Redesigning a minibinder against bacterial thiopurine S-methyltransferase

The target is a bacterial thiopurine S-methyltransferase, from a family of enzymes that transfer methyl groups from S-adenosylmethionine.

Target sequence: MNHEFWHQSWQRGEIGFHLDCDHPQLLANFDRLQAKPDEVIFVPLCGKSRDLAWLAEQKLQVVGIELSPLAIQAFFDEHGLQPEREDLGDLQLWRAGAIRIYCGDFFALRQQHLQGSRLVYDRAALMALPPQVRRDYAARLTEWMPSGGRMLLISNSYDQQLIDGPPFSVPAGEIEQLYGTAFDIEMLSSKEMIDAHPGLRQRGLDSFVAETFLLEKR

The site combines helices and loops, with greasy side chains among charged ones. Our helical, 88-residue binder meets it mainly through its third and fourth helices.

Starting binder: SREELFERLVELMEKYAVATEEDLEEFRERFEEFMEEQDAEDKEEYARALAEFVKEFMREKLGFDPRGIEGFFFERELLLLLEEYYSQ

Modelled complex:
């Protein structure tokens, strides 16, 4: 299959953005995770992302982490779910069906909380973090993911001097720096998106590149 | 305080959108009306209602799209701000 076939699939995913999924790159690239039914996918700093529900509909067990209990409550309310809560000390676990969200600081997580996940969906976690924290975050994921594990990583690149984050600019070169020692990294998509972000243009940006990566732990 | 909350909300809104002085004067008027009309059942309900009010103002008056990646970060920061305020 060629570049045009992938381009058409990406456009169909973009057209279906409003069906069940917040981010079209998840829809377009989910098959690259090679997820099997009942596998666990980890979604760090998940907020109230509808992608959690979409991933559960793919027959996966979903593990998220989010600092804000308001965001977690909003997620469950918006999906008509009544979560059970369990106090674990530094973390609180909220769960309903196939969805488990830890409430607390990402750095309070231990490997056992990931419930054997070899899959990661990083849509808004890496780009949420300042540079020093980002390095520590990447080191934790690298430690936790087993050989053959896969991550779908969505990032953006822009001139950080023009606009502060979040989202922070995390270009491909930095992703290689963070993960290249332990992962094979494939760029799945790179698209100039500034025309979809008129607010960013108004604030001084003339380029905002959305990039999607598949990472496979060696 | 309510005034401290207002100032923090304005700071957050200006991080994500361009607002004129007229926009901010309108936001203050609607914010004060919202806060006077809000009936307290619990803090989580308060915080979520206020979050929706701020998001709607951003969308209607500042042309901000709450659904994209900027909207995700705006709402996340908004909910964290409100969590801090209502836990005091």
């Amino acid at each position: 299959m060629n570049h045009e076939f992938w381009h058409q699939s990406w456009q169909r995913g973009e057209i279906g953005f409003h069906l069940d999924c917040d981010h079209p790159q998840l829809l377009a690239n989910f098959d690259r995770l090679q997820a099997k039914p009942d596998e666990v996918i980890f979604v760090p700093l998940c907020g109230k992302s509808r992608d959690l529900a979409w991933l559960a509909e793919q027959k996966l067990q979903v593990v998220g982490i989010e600092l804000s209990p308001l965001a977690i409550q909003a997620f469950f309310d918006e999906h008509g779910l009544q979560p059970e809560r369990e106090d674990l000390g530094d973390l609180q676990l909220w769960r309903a069906g196939a969805i488990r969200i830890y409430c607390g600081d990402f750095f309070a997580l231990r490997q056992q909380h990931l419930q054997g996940s070899r899959l990661v969906y990083d849509r808004a976690a890496l780009m949420a973090l300042p540079p020093q924290v980002r390095r520590d975050y990447a080191a934790r994921l690298t430690e936790w993911m087993p050989s053959g594990g896969r991550m779908l990583l969505i990032s953006n690149s822009y001139d950080q001097q023009l606009i502060d984050g979040p989202p922070f600019s995390v270009p491909a070169g930095e992703i290689e720096q963070l993960y290249g020692t332990a992962f094979d990294i494939e760029m799945l998509s790179s698209k100039e998106m500034i025309d979809a972000h008129p607010g960013l243009r108004q604030r001084g940006l003339d380029s905002f590149v959305a990039e999607t990566f598949l990472l496979e732990k060696r | 305080s309510r005034e401290e909350l207002f100032e923090r909300l304005v700071e957050l809104m200006e991080k994500y959108a361009v607002a004129t002085e007229e926009d901010l004067e309108e936001f203050r008027e609607r914010f004060e009306e919202f806060m006077e009309e809000q009936d307290a059942e619990d803090k989580e309900e308060y915080a979520r209602a206020l979050a929706e009010f701020v998001k709607e103002f951003m969308r209607e008056k500042l042309g901000f799209d709450p659904r994209g990646i900027e909207g995700f970060f705006f709402e996340r920061e908004l909910l964290l701000l409100l969590e801090e305020y209502y836990s005091q």

Every structure and outcome here is computed, with no binding measured. Each round makes swaps in the current lead, initially the starting binder, and is compared with it.

1. E70L + R76E. The binder's Glu70 hydrogen-bonds to target His197 and touches Leu200, while its Arg76 forms a salt bridge with target Glu66. The variant ranks lower and is dropped. The new leucine reaches target Phe208 but gives up the hydrogen bond, and Glu76 puts a negative charge beside target Glu66. That repulsion is a plausible cost, though the swaps are not separated.

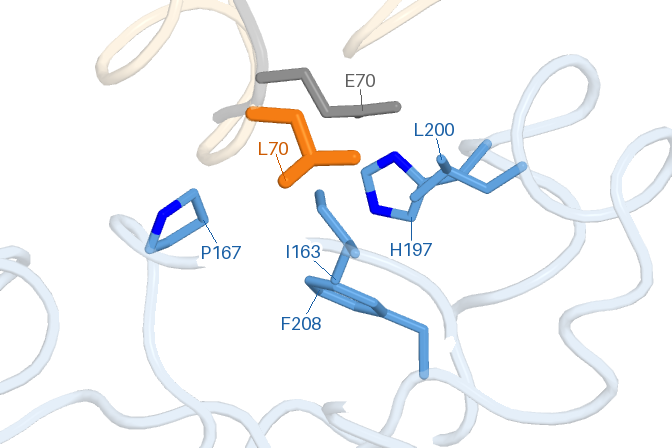
E70L near target His197, Leu200 and Phe208, with the old side chain gray, the new one orange and target residues blue. Only one of the repeated predictions is pictured each time, with dashes for its possible hydrogen bonds; some don't hold up in repeat predictions, and the text doesn't count them.

2. E70I + E75D. Glu70 again gives way, along with binder Glu75, which lies against target Lys48 and pairs with its charge. This design underperforms in silico. Ile70 adds contact with target Phe208 but cannot hydrogen-bond to His197, and the shorter Asp75 keeps the salt bridge without the snug fit. Either loss could matter.

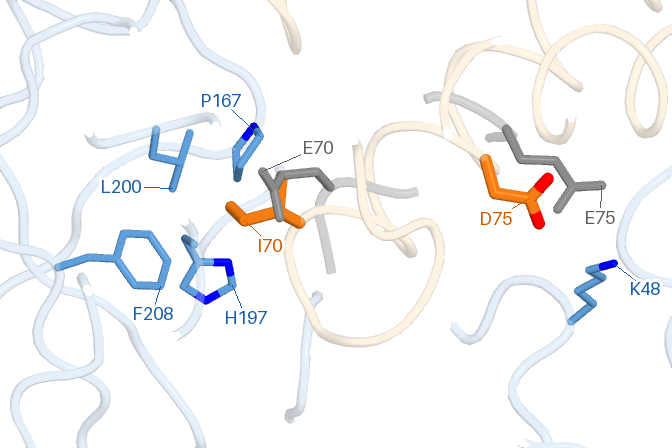
E70I + E75D with target Lys48, His197, Leu200 and Phe208.

3. K15A + E52D + F72K + L79V. Binder Lys15 makes a backbone hydrogen bond to target Arg203, and Glu52 grazes target Lys48. Phe72 rests on the target's Cys46, Gly47 and Ala124, and Leu79 on its Leu70 and Ala71. The variant ranks far lower. It docks differently, with Lys72 at target Leu19 and Pro167 and Val79 at target Ile15. Charging one hydrophobic contact while shrinking another may undermine the original fit.

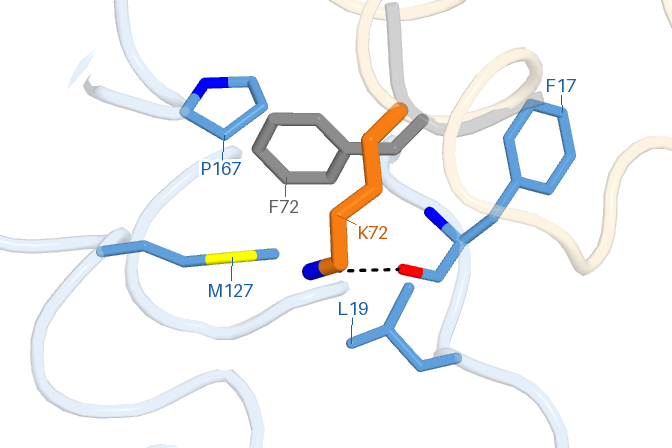
F72K near target Phe17, Leu19 and Pro167, with the old binder laid onto the new pose.

4. I69L + L80W. The binder's Ile69 touches target Met127, and its Leu80 sits against target Leu67 and Ser68. The pair is predicted to destabilize the complex. Leu69 extends to target Pro167 and Phe208, but Trp80 keeps only Ser68, and binder Arg76 trades its salt bridge for hydrogen bonds to the target backbone. The indole may be too bulky for the leucine's place.

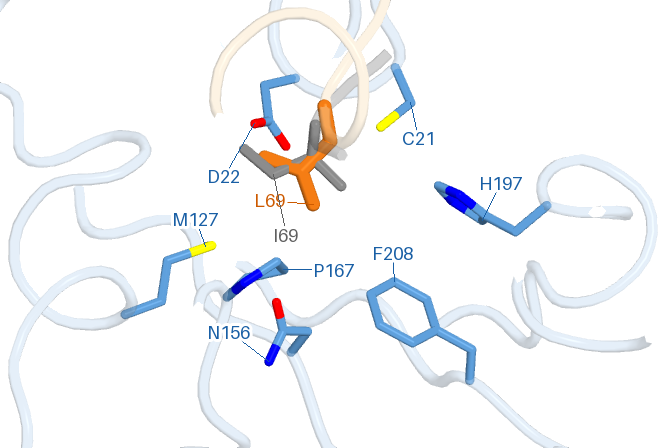
I69L beside target Met127, Pro167 and Phe208.

5. Y16W + E70K + E77N + E83Q. Binder Tyr16 hydrogen-bonds to the backbone of target Pro166, and Glu70 to target His197. Glu83 lies against target Pro69 and Leu70, while Glu77 has no lasting partner. The design underperforms badly in silico. It cannot be placed reliably on the target, so there are no new contacts to read. Removing three acids and adding a lysine changes the charge of the fourth helix considerably, which may contribute.

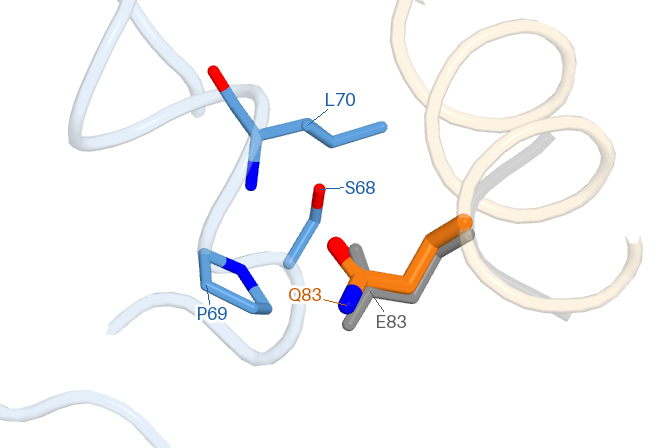
E83Q near target Ser68, Pro69 and Leu70, with the variant laid onto the earlier design's pose.

6. E44D + A47L + E75R + L79D. The binder's Glu44, Ala47 and Leu79 surround target Leu70, with Leu79 also on Ala71, and its Glu75 pairs with target Lys48. This combination ranks lower. Leu47 maintains its contact, but Asp44 pulls back, Asp79 loses target Ala71, and Arg75 leaves Lys48 to brush target Leu19. A broken salt bridge and a carboxylate against a greasy patch are both likely penalties.

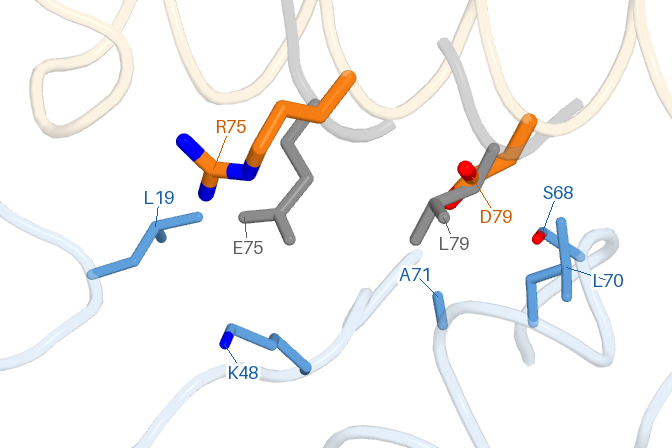
L79D and E75R with target Leu19, Lys48, Leu70 and Ala71.

7. R67E + L79F. Arg67, in a binder loop, only skims target His18, while binder Leu79 covers target Leu70 and Ala71. The variant outperforms in silico and becomes the current lead. Phe79 keeps the same partners, and Glu67 lies loosely near target Arg50. The ring may cover the hydrophobic patch more fully, or the acid may suit the nearby arginine; the contacts alone do not settle it.

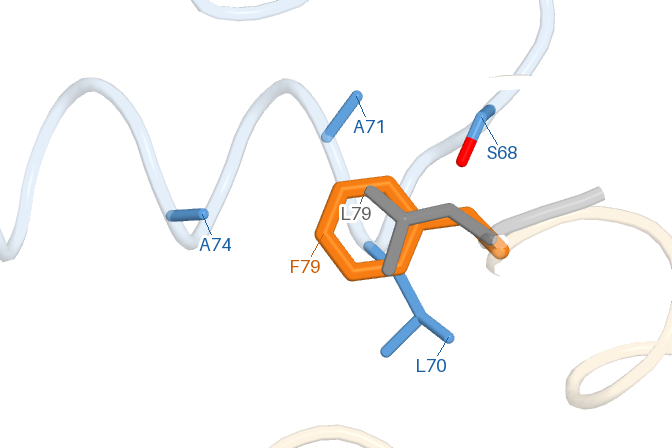
L79F against target Ser68, Leu70, Ala71 and Ala74.

8. E70D + E75N. These swaps shorten the binder glutamates that engage target His197 and Lys48, and neutralize the second. The result ranks far lower. Asp70 retains its hydrogen bond but loses target Leu200, and Asn75 touches Lys48 without a salt bridge. The binder shifts, also breaking its links to target Arg203 and Asp77. Reach and charge may both help hold the helix in place.

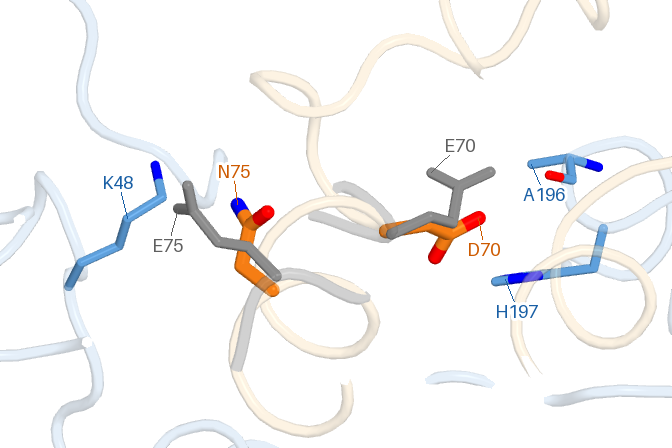
E70D + E75N near target Lys48, Ala196 and His197, with the old binder laid onto the new pose.

9. R48I + E83D. In the current lead, binder Arg48 touches target Leu70 and forms a salt bridge with Asp77. Binder Glu83 lies along target Ser68, Pro69 and Leu70, hydrogen-bonding to the serine and the leucine's backbone. The swaps are predicted to stabilize the complex, and both are kept. Asp83 preserves those interactions with a shorter side chain, Ile48 settles against target Gln73 and Ala74, and binder Phe79 gains target Lys48 and Ala74. Closer hydrophobic packing may outweigh the lost salt bridge.

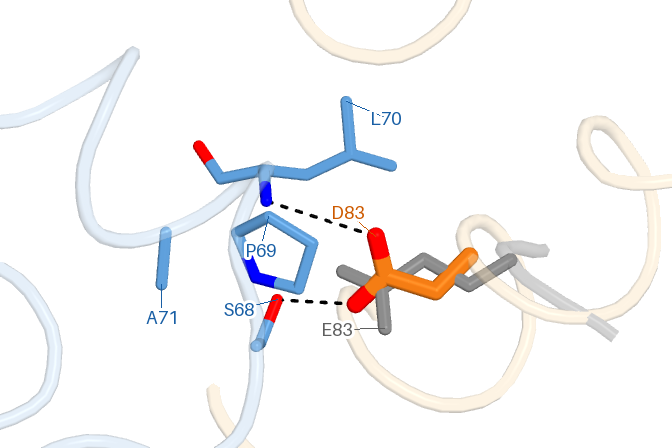
E83D beside target Ser68, Pro69, Leu70 and Ala71.

10. V18I + E44Y + E70M + L82N. Binder Glu44 now pairs with target Arg85 and touches Leu70 and Gln73, while binder Glu70 still bonds to target His197. Val18 and Leu82 just graze target Gln202 and Leu70, respectively. The variant ranks far lower. Ile18 moves closer to Gln202, Tyr44 adds target Pro69 and Met70 adds target Pro167, but the salt bridge and hydrogen bond disappear. Their combined loss may matter, though these contacts hardly explain so large a drop.

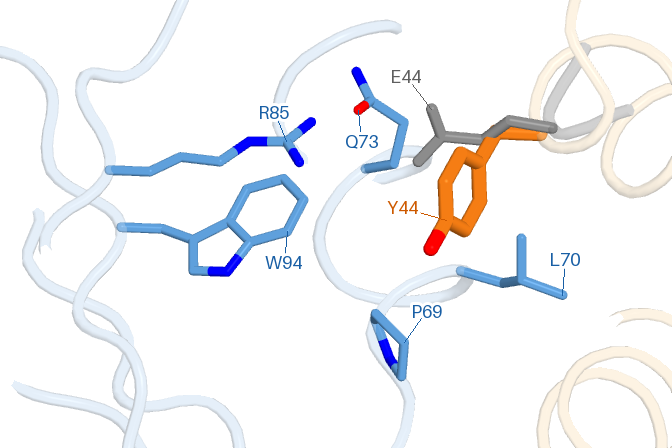
E44Y among target Pro69, Leu70, Gln73 and Arg85.

11. L24I + E44T + I69E + F72V. Binder Leu24 has no regular partner, and Glu44 bridges to target Arg85. Ile69 lies on the target's Ala124, Met127 and Phe208, and Phe72 on its Cys46, Arg123 and Ala124. The design ranks about level, so the current lead stays. Thr44 keeps target Leu70 and Gln73 without the bridge, Glu69 turns to target His197, and Val72 retains only Ala124. The lost contacts appear dispensable in this combination.

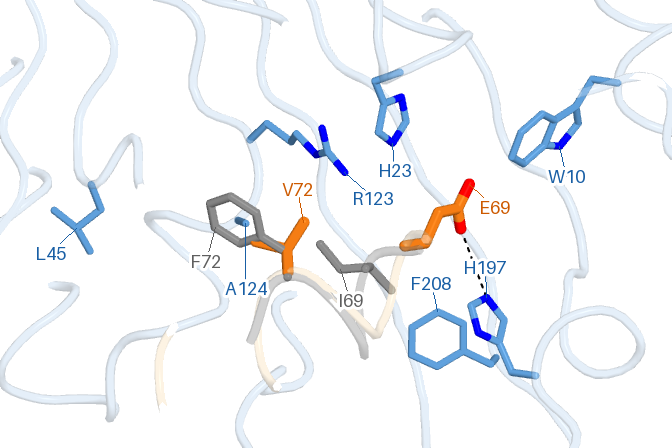
I69E and F72V near target Arg123, Ala124, His197 and Phe208.

12. E70D + F73Y. Besides the bond from binder Glu70 to target His197, this round involves binder Phe73, which nestles among target Ala124, Met127, Ala128, Pro166 and Pro167. The pair underperforms in silico. Tyr73 has the same neighbors, Asp70 loses His197, and binder Ile69 slips off target Met127. A hydroxyl may be unwelcome in this nonpolar pocket, although the shorter acid could also be responsible.

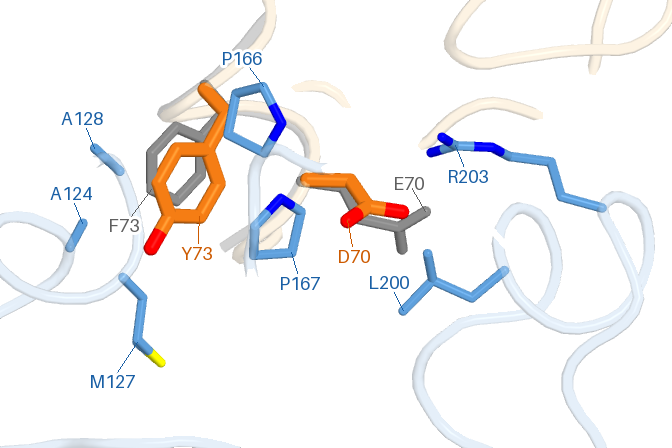
F73Y and E70D with target Ala124, Met127, Pro167 and Leu200.

13. F72W + F73W. Both binder phenylalanines touch target Ala124, with Phe72 also on Cys46 and Arg123, and Phe73 in the pocket lined by Met127 and the prolines. The change is predicted to destabilize the complex. Trp73 keeps the pocket contacts, but Trp72 loses target Cys46 and binder Ile69 again leaves Met127. Adjacent indoles probably crowd the site.

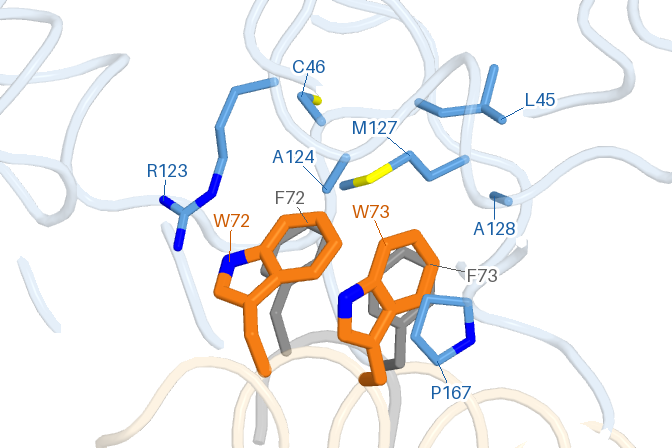
F73W and F72W among target Cys46, Arg123, Ala124, Met127 and Pro167.

14. E52Y + I69E. Binder Glu52 makes only glancing contact with target Lys48, and Ile69 rests on target Ala124, Met127 and Phe208. The ranking is essentially unchanged, and neither swap is carried forward. Tyr52 reaches target Trp10 and Ile15 and hydrogen-bonds to Glu78, while Glu69 bonds to target His23 and pairs with Arg123. These new contacts may simply balance the hydrophobic ones given up.

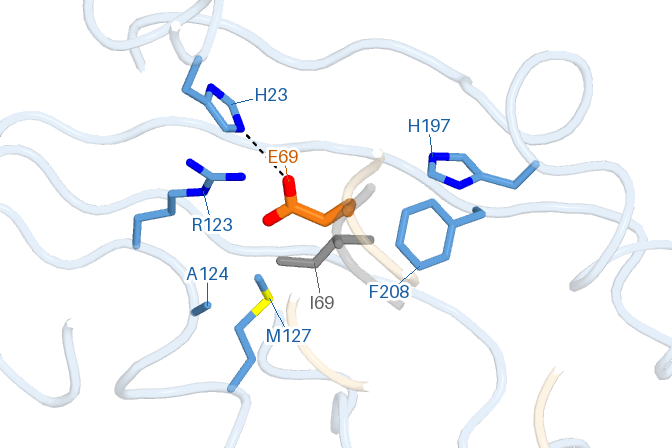
I69E with target His23, Arg123, Met127 and Phe208.

15. E29R + E52Y + K55E + G68S. Binder Glu29 has no steady partner, Glu52 and Gly68 brush target Lys48 and Arg123, respectively, and Lys55 sits near the like charge of target Lys48. This variant ranks higher and takes over as the current lead. Tyr52 lies against target Trp10, Ile15 and Gly16 and hydrogen-bonds to Glu78, while Arg29, Glu55 and Ser68 make little or no contact. Since Tyr52 brought no net gain in round 14, relieving the repulsion between lysines or retaining Ile69 may also be important.

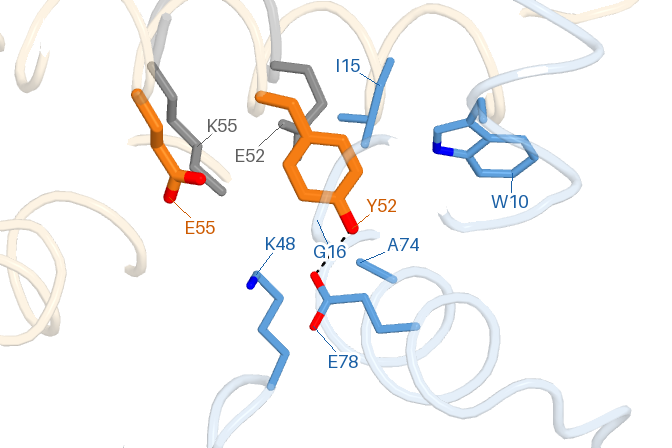
E52Y and K55E near target Trp10, Ile15, Lys48 and Glu78.

16. I69E + E70L. Binder Ile69 covers target Ala124, Met127 and Phe208, and Glu70 contacts target His197 and Leu200, hydrogen-bonding to the former. The variant performs about equally in silico and is not adopted. Glu69 bonds to target His23, while Leu70 lies among target Pro167, His197 and Leu200. The His197 hydrogen bond therefore seems replaceable here, which makes R76E the likelier cost in round 1.

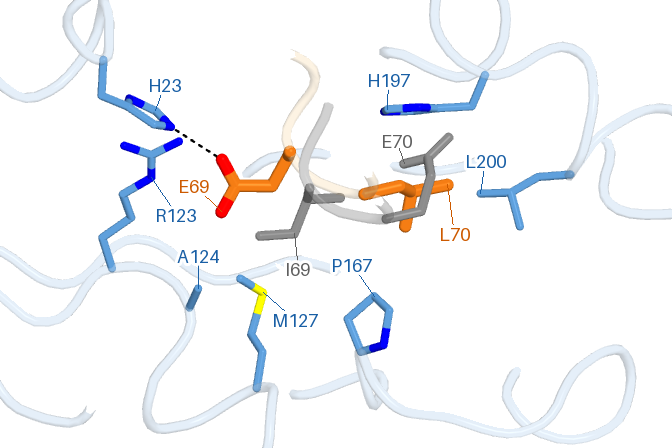
I69E + E70L with target His23, Pro167, His197 and Leu200.

17. I69E + F72V. Binder Ile69 has the same hydrophobic partners, and Phe72 now rests only on target Ala124. The predicted stability hardly moves, and the current lead stands. Glu69 engages target His23, Arg123 and His197, and Val72 still reaches Ala124. As in round 11, a small hydrophobic residue seems sufficient at binder position 72.

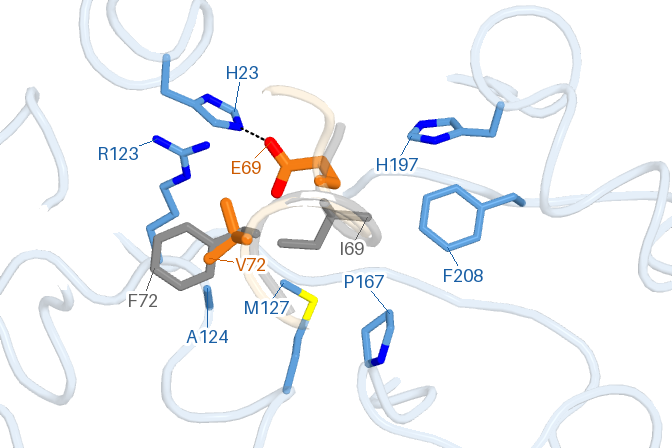
I69E + F72V near target His23, Arg123, Ala124 and His197.

The best design comes from round 15 and carries E29R + R48I + E52Y + K55E + R67E + G68S + L79F + E83D. It ranks far higher than the starting binder, with a confidently predicted interface.

Final binder: SREELFERLVELMEKYAVATEEDLEEFRRRFEEFMEEQDAEDKEEYAIALAYFVEEFMREKLGFDPESIEGFFFERELFLLLDEYYSQ

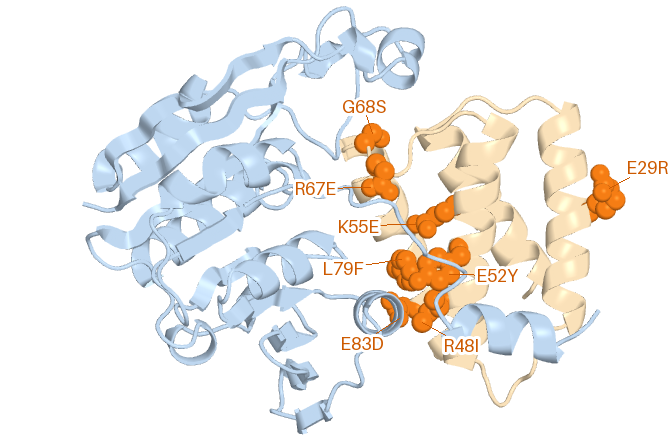
The final complex, with the target pale blue, the binder pale orange and side chains that differ from the start as orange spheres.

For this target, the predictions favor a fourth helix that combines well-sized hydrophobic residues with specific polar partners, though no swap was tested alone. Keep binder Phe73 in the pocket around target Met127 and Pro167, Phe79 over target Leu70 and Ala71, and Leu80 beside target Leu67. On the polar side, the favored binder has Glu75 paired with target Lys48, Arg76 bonding to the backbone of target Leu45 and Ala124, and Asp83 at target Ser68. Glutamate is the safest choice at binder position 70, facing target His197, although leucine is tolerated alongside Glu69.

On the third helix, the predictions favor Ile48 against target Ala74 and Tyr52 between target Trp10 and Glu78, with no lysine at binder position 55 facing target Lys48. There is latitude at binder position 69 for isoleucine or glutamate and, with that glutamate present, for valine at 72. The binder changes to avoid are those seen only in lower-ranking designs: tryptophan at 72, 73 or 80, tyrosine at 73, lysine at 70 or 72, aspartate at 70, valine or aspartate at 79, an acid at 76, and replacements for Glu75.